Student: The target is an antibiotic biosynthesis monooxygenase family protein from uncultured Cohaesibacter sp.

Target sequence: MKRRMKRARSKTPGRPASRHSVKQNGDKTMYVAMNRFLVKKGFEEAFESIWANRESKLTDMDGFLHFDLLKGDETEDGYVLYASHAIWRDEDSFTGWTKSAQFRESHARVKPTVEYKGRPNLELFTAVEGLSIKNWDA

Starting nanobody, numbered sequentially: DVQLVESGGGVVQPGGSLRLSCVASGYGFVLFDFGWYRQAPGKEREKVAHISYWGITEYADSAKGRFTISRDESKNTVYLQMNSLRPEDTAAYYCRADFNAKYLDYWGQGTLVTVSS

Folding the sequences together gives this model.
């Protein structure tokens, strides 16, 4: 049996600490959750419907920032790439979501029939400190 | 930490049916993939069935058409419905929970299934 513990990343000492103006109290590293799916062509509408009406469940959660369902190109073998893309204030906020009744309720729903290639993977990311660029008003 | 408890094993005649249950304790049930594995005496443990956190299922060739894996989020339980049982299905059956994003996995203690006339 394989056991592995994920280690949280801590501060990175790559640059001198001469800057004071951009680091402030409560600076938490943004946390991103992604699921990737290969959906058989023709099942796009059914798949997309799974994600309908999630706004109210997510906007109730502390630390929820943003969600997109992303649609990519069709593969040569007839599948469409999708990615769910959720942005959380920090890892604790994401973890709180996964322990919530809202999360459990959203995952207990009966889903429409969709053909997939393979299994989806949940991928979790912490933003690298100092490398985030924000220009949402552009 | 996750604890898995299997139940539903027993002695059954060939052609019979059993339903195994795996109750998970701890947080994050809906994020885990689950599998049923089995090990007959003197043999290596082998995967029988798998269900992803999204509900996608996979089966070993020996189980296809006879076994069904399912999950019930409201009860934190994974099932293996075993139909048309054969003597070669005799084994200890183990539940495995796997959370690949964190490289975590957990095993139950197993439940015995004996198929004999």
């Amino acid at each position: 049996m394989k056991r592995r513990m994920k280690r949280a990343r801590s501060k990175t000492p790559g640059r001198p600490a001469s800057r004071h103006s951009v680091k402030q109290n409560g600076d938490k590293t943004m946390y991103v959750a992604m699921n990737r799916f290969l959906v058989k062509k023709g099942f796009e509408e059914a798949f997309e419907s799974i994600w309908a009406n999630r706004e109210s469940k997510l906007t109730d959660m502390d630390g929820f920032l943003h969600f997109d369902l992303l649609k990519g190109d069709e593969t040569e073998d007839g599948y469409v790439l999708y990615a769910s893309h959720a942005i959380w204030r920090d890892e604790d906020s994401f973890t709180g979501w996964t322990k919530s009744a809202q999360f459990r309720e959203s995952h207990a729903r009966v889903k429409p029939t969709v053909e997939y290639k393979g299994r989806p993977n949940l991928e979790l990311f912490t933003a690298v400190e100092g490398l985030s660029i924000k220009n949402w008003d552009a | 930490d996750v604890q898995l408890v299997e139940s539903g094993g027993g002695v059954v005649q060939p052609g019979g049916s059993l339903r195994l249950s795996c109750v998970a304790s701890g947080y994050g049930f809906v994020l885990f993939d689950f599998g049923w594995y089995r090990q007959a005496p003197g043999k290596e443990r082998e995967k029988v069935a798998h269900i992803s956190y999204w509900g996608i299922t996979e089966y070993a060739d020996s189980a296809k058409g006879r076994f069904t894996i399912s999950r019930d989020e409201s009860k934190n339980t994974v099932y293996l419905q075993m139909n048309s049982l054969r003597p070669e299905d005799t084994a200890a059956y183990y539940c495995r929970a796997d959370f690949n994003a964190k490289y975590l996995d957990y095993w139950g203690q197993g439940t015995l299934v004996t198929v004999s006339s």

All structures and binding outcomes here are computed predictions, not measurements.

The first trial changes the binder's Y to N at position 53, F to L at 99, D to Q at 105 and Y to W at 106. What happens?

Tutor: These replacements are predicted to impair binding. In CDR2, Y53 hydrogen-bonds to the target's N35 and L122 backbone and lies against P120 and N121, whereas the smaller asparagine only grazes the surface. In CDR3, position 99 loses its contact with target L122, while 105 and 106 have no lasting contact either way. The starting design remains our baseline.

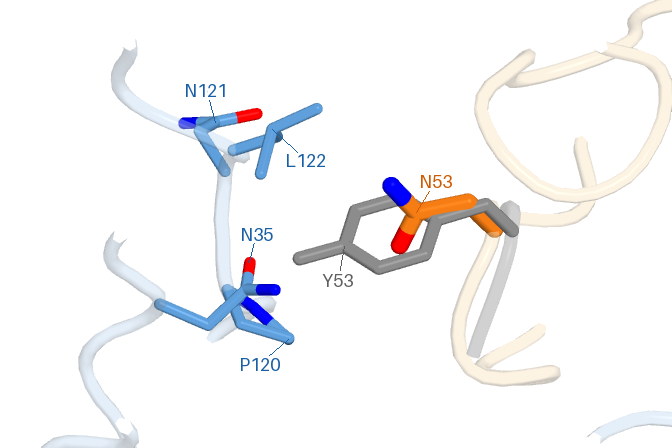
Y to N at position 53 near target N35, P120, N121 and L122, with the old side chain gray, the new one orange and target residues blue. Throughout, dashed lines are the polar contacts of just the one model drawn; the text goes by what most predictions agree on, which may be fewer bonds.

Student: What about Y to F at position 27?

Tutor: Predicted binding is about the same, so the baseline stays. Without its hydroxyl, this CDR1 ring no longer rests on target K99, while binder L31 picks up contact with target L122.

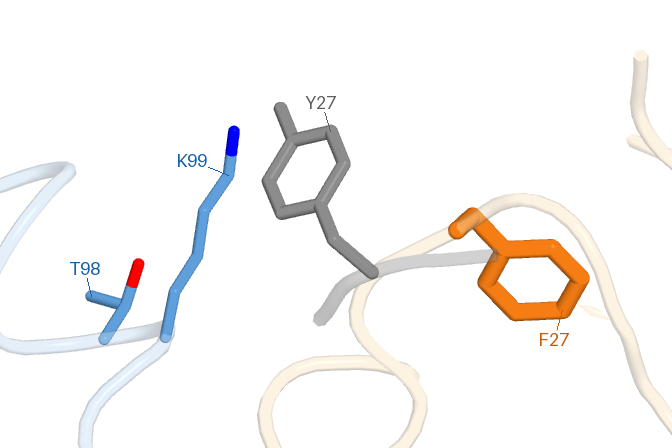
Y to F at position 27, with target T98 and K99.

Student: And K to G at position 102?

Tutor: That is predicted to impair binding greatly. The CDR3 lysine hydrogen-bonds to target Y31, forms a salt bridge with E91 and touches L124. Glycine does none of this, and the binder shifts. Both the missing side chain and a looser loop could contribute.

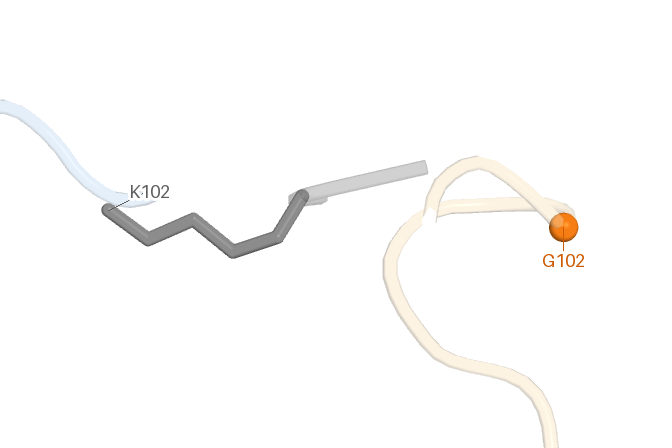
K to G at position 102, with the old binder overlaid on the new pose.

Student: How about V to I at position 30, W to N at 54, I to N at 56 and Y to R at 103?

Tutor: The set is predicted to impair binding severely, leaving no reliable placement for the binder. In the baseline, V30 touches target F103 and H107. Binder W54 nestles among target F37, I50, W51, K111, Y116 and P120, with binder I56 alongside. Small polar asparagines probably suit that largely hydrophobic patch poorly, though no replacement is tested alone here.

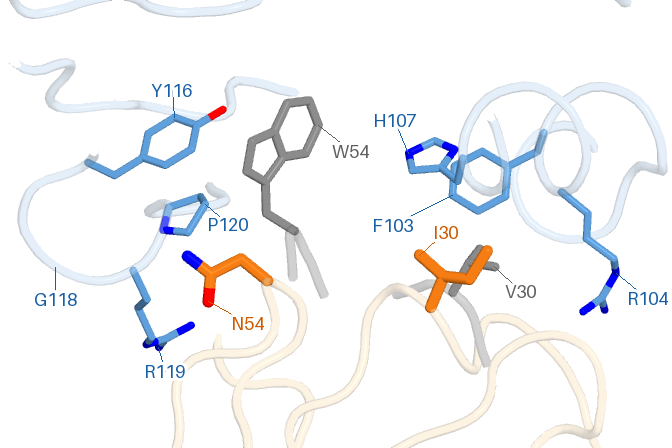
W to N at position 54 and V to I at 30, with target F103, H107, Y116 and P120.

Student: What does Y to L at position 53 do?

Tutor: It is predicted to impair binding. Leucine cannot make tyrosine's hydrogen bonds and only brushes target N35 and L122, suggesting that hydrophobicity alone is insufficient here.

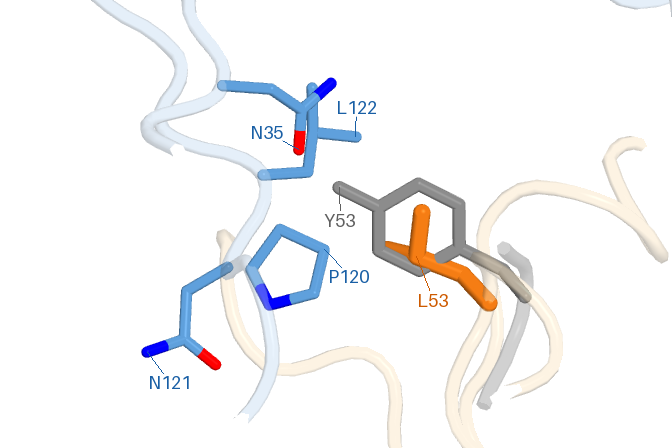
Y to L at position 53, with target N35, P120, N121 and L122.

Student: Next come G to L at position 28, V to P at 30, N to Q at 100 and A to P at 101.

Tutor: Together they are predicted to improve binding, and this becomes the baseline. L28 reaches target T98, and P30 adds target R104 to valine's contacts with F103 and H107. Q100 skims target N121, P101 keeps alanine's contacts with target L122 and L124, and binder F99 now reaches L124 too. Added packing and proline-stiffened loops may both help, but the credit cannot be divided.

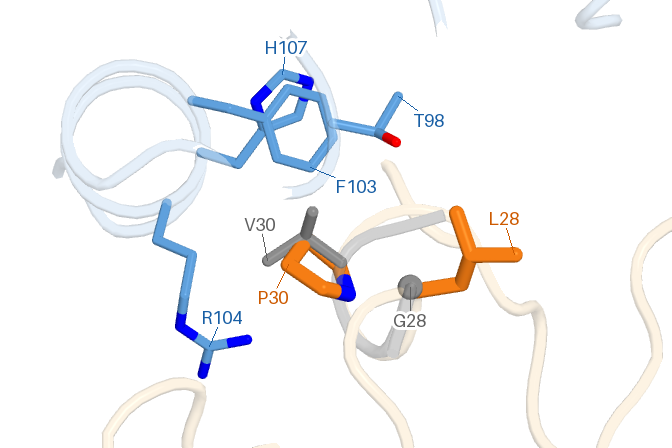
V to P at position 30 and G to L at 28, with target T98, F103, R104 and H107.

Student: And F to W at position 99?

Tutor: This is predicted to improve binding and joins the baseline. The larger ring lies against the same target leucines, L122 and L124, perhaps covering them more fully. Binder Y53 and Q100 gain hydrogen bonds to the target backbone at N121 and P120, respectively, and Y27 reaches target T95. Binder K102 loses its hydrogen bond and salt bridge, so those appear dispensable here.

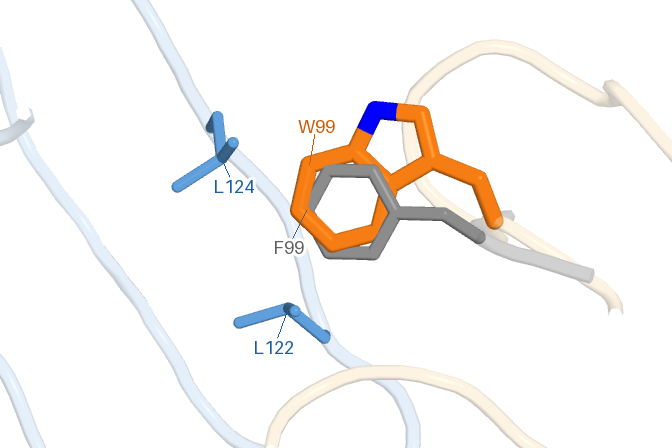
F to W at position 99, with target L122 and L124.

Student: What about F to E at position 29, L to W at 31, H to E at 50 and Y to T at 53?

Tutor: They are predicted to impair binding sharply. The binder shifts, T53 meets target H107 instead of N35, and binder Y27 and L28 leave target T98. Binder E50 and D33 form salt bridges with target R119, which apparently cannot compensate.

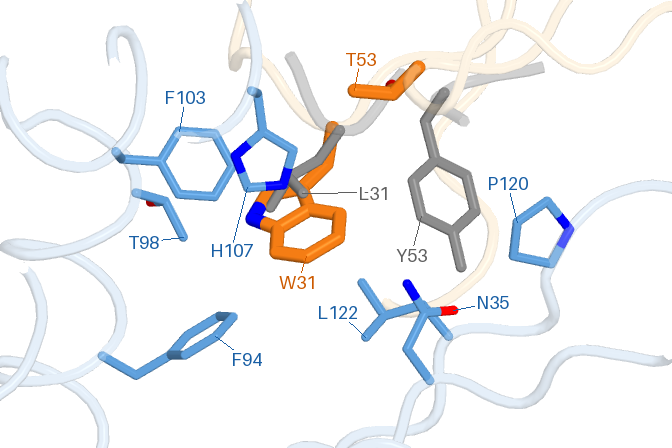
L to W at position 31 and Y to T at 53, with target N35, T98, F103 and H107.

Student: And Y to H at position 53?

Tutor: Histidine is predicted to improve binding, so it enters the baseline. It keeps the hydrogen bond to target N35 and the packing against N35 and P120, though not the contacts with N121 and L122. A ring that can hydrogen-bond seems to suit this spot, something asparagine, leucine and threonine lack. The salt bridge to target R119 also passes from binder E58 to D33, which may contribute.

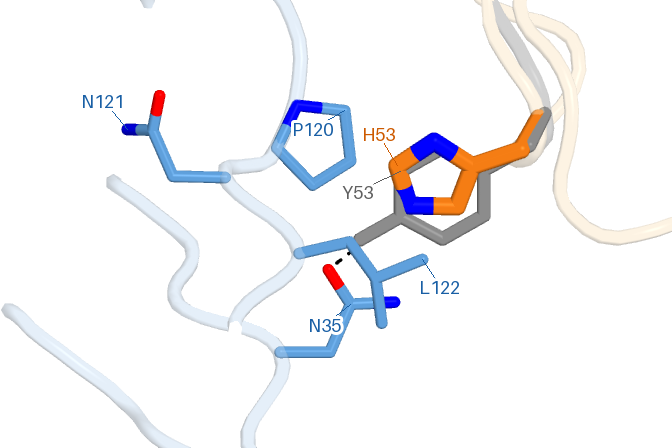
Y to H at position 53, with target N35, P120, N121 and L122.

Student: What follows from G to V at position 26, F to E at 29, D to K at 33 and Q to N at 100?

Tutor: This trial is predicted to impair binding greatly, and the binder's placement becomes uncertain. Lysine puts a positive charge where D33 pairs with the positive target R119. The shorter asparagine may also miss Q100's hydrogen bonds to the target backbone at P120 and L122. Both explanations are inferred from the baseline alone.

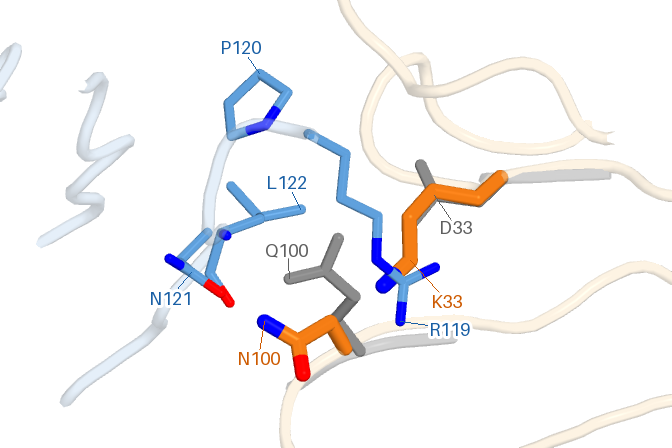
Q to N at position 100 and D to K at 33, overlaid on the earlier pose, with target R119, P120, N121 and L122.

Student: Then Y to K at position 27, L to F at 31, D to G at 33 and P to S at 101?

Tutor: The combination is predicted to impair binding strongly. Y27 lies along the target's helical T95, T98 and K99, whereas lysine brings a like charge near K99. Glycine removes the salt bridge to target R119. In a shifted pose, F31 trades target F103 for F94 and T98, and S101 trades packing for a hydrogen bond to the target's L122 backbone.

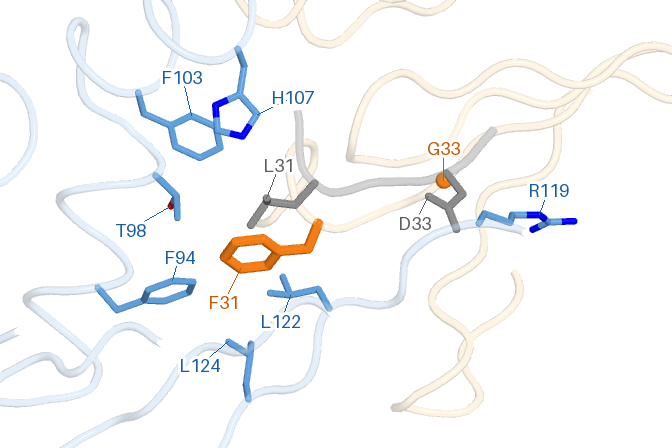
L to F at position 31 and D to G at 33, with target F94, T98, F103, R119 and L122.

Student: How does W to F at position 54 fare?

Tutor: It is predicted to impair binding. Phenylalanine keeps most of the hydrophobic contacts but loses target P120 and the hydrogen bond to Y116. Tryptophan's size and ring NH probably both matter.

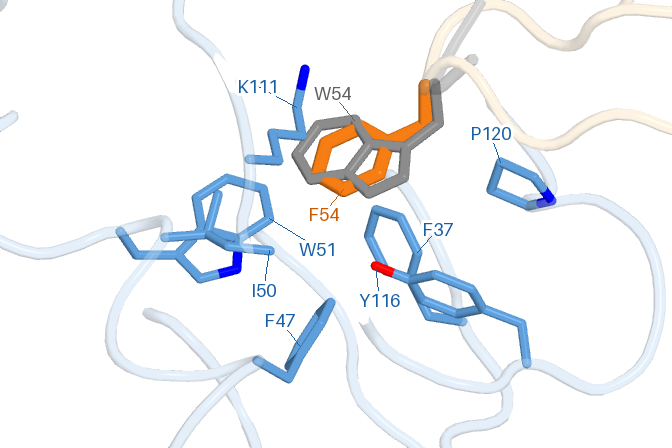
W to F at position 54, with target F37, I50, W51, Y116 and P120.

Student: And P to I at position 30, W to F at 99, Q to K at 100 and L to A at 104?

Tutor: These are predicted to impair binding. I30 keeps proline's contacts, and position 104 has no lasting contact either way. However, F99 loses target L122, and K100 gives up the hydrogen bonds to the target backbone while placing a positive charge near target R119.

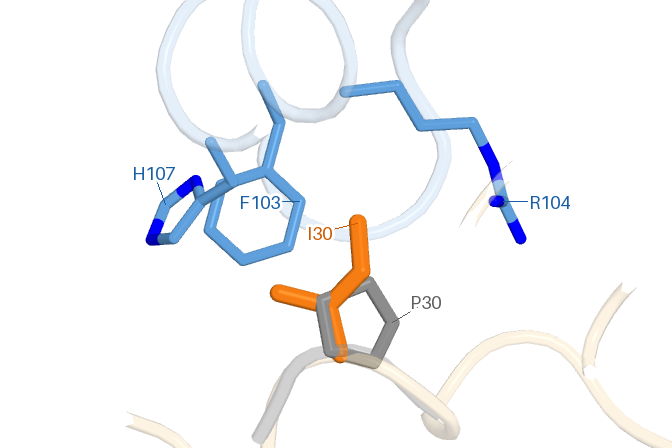
P to I at position 30, with target F103, R104 and H107.

Student: What about L to N at position 31?

Tutor: That alone is predicted to impair binding severely, with no dependable bound arrangement. Leucine spans target F103 and L122. Asparagine is similar in size but polar, so hydrophobic character seems important there.

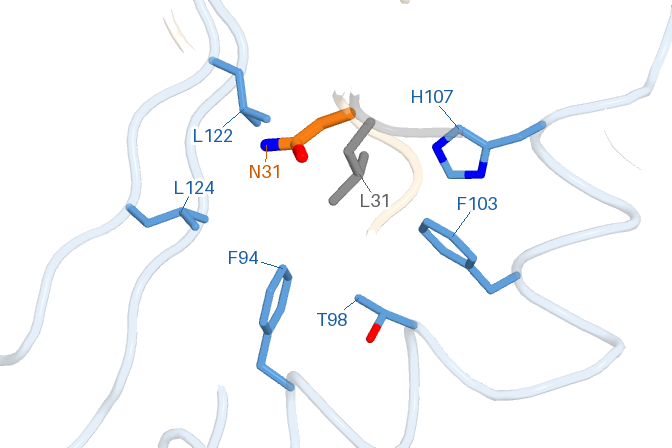
L to N at position 31, overlaid on the earlier pose, with target F94, F103 and L122.

Student: And G to P at position 26, Y to L at 27, L to F at 31 and D to E at 98?

Tutor: Together they are predicted to impair binding greatly. F31 adds target F94 and T98, and E98 forms a salt bridge with target R119. Yet L27 retains only target K99, and binder P30 loses target R104 and H107. The new contacts may come at the cost of CDR1's overall fit.

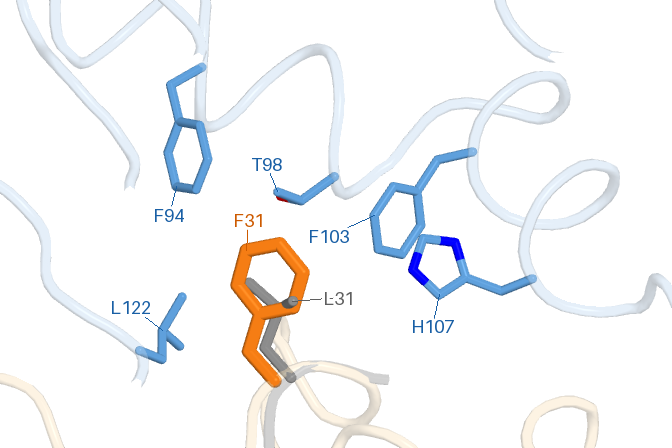
L to F at position 31, with target F94, T98, F103, H107 and L122.

Student: What does S to I at position 52 do?

Tutor: It is predicted to impair binding sharply. Serine only brushes target R119 and P120. Isoleucine presses against both, and binder H50 loses its hydrogen bond and packing with R119. The branched side chain probably crowds this site.

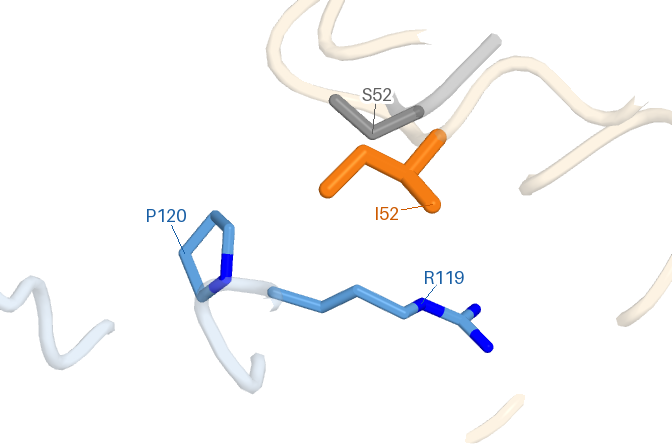
S to I at position 52, with target R119 and P120.

Student: Which design comes out best?

Tutor: The baseline carrying L28, P30, H53, W99, Q100 and P101, which together are predicted to improve binding greatly over the start, with a confidently modelled interface.

Final sequence: DVQLVESGGGVVQPGGSLRLSCVASGYLFPLFDFGWYRQAPGKEREKVAHISHWGITEYADSAKGRFTISRDESKNTVYLQMNSLRPEDTAAYYCRADWQPKYLDYWGQGTLVTVSS

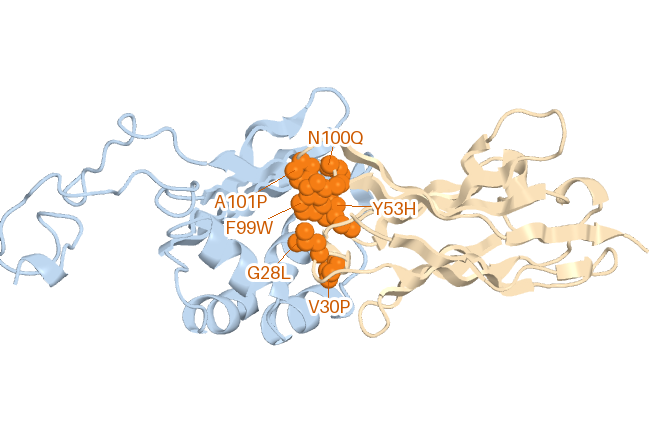
The whole final complex, with the target pale blue, the binder pale orange and side chains that differ from the start as orange spheres.

Student: So what does this target want from a binder?

Tutor: In CDR1, the predictions favor leucine at 31 between target F103 and L122, with binder Y27, L28 and P30 along the helical surface. In CDR2, they favor tryptophan at 54 in the hydrophobic patch and a hydrogen-bonding ring at 53, preferably histidine, facing target N35. In CDR3, they favor W99 and P101 over target L122 and L124, with Q100 bonding to the target backbone. Binder D33 and H50 engage target R119, although their roles, like those of 28, 30, 100 and 101, are never isolated.

The predictions argue against asparagine at 31, bulk at 52, a smaller ring at 54 and glycine at 102. More tentatively, they disfavor positive charges facing target K99 or R119.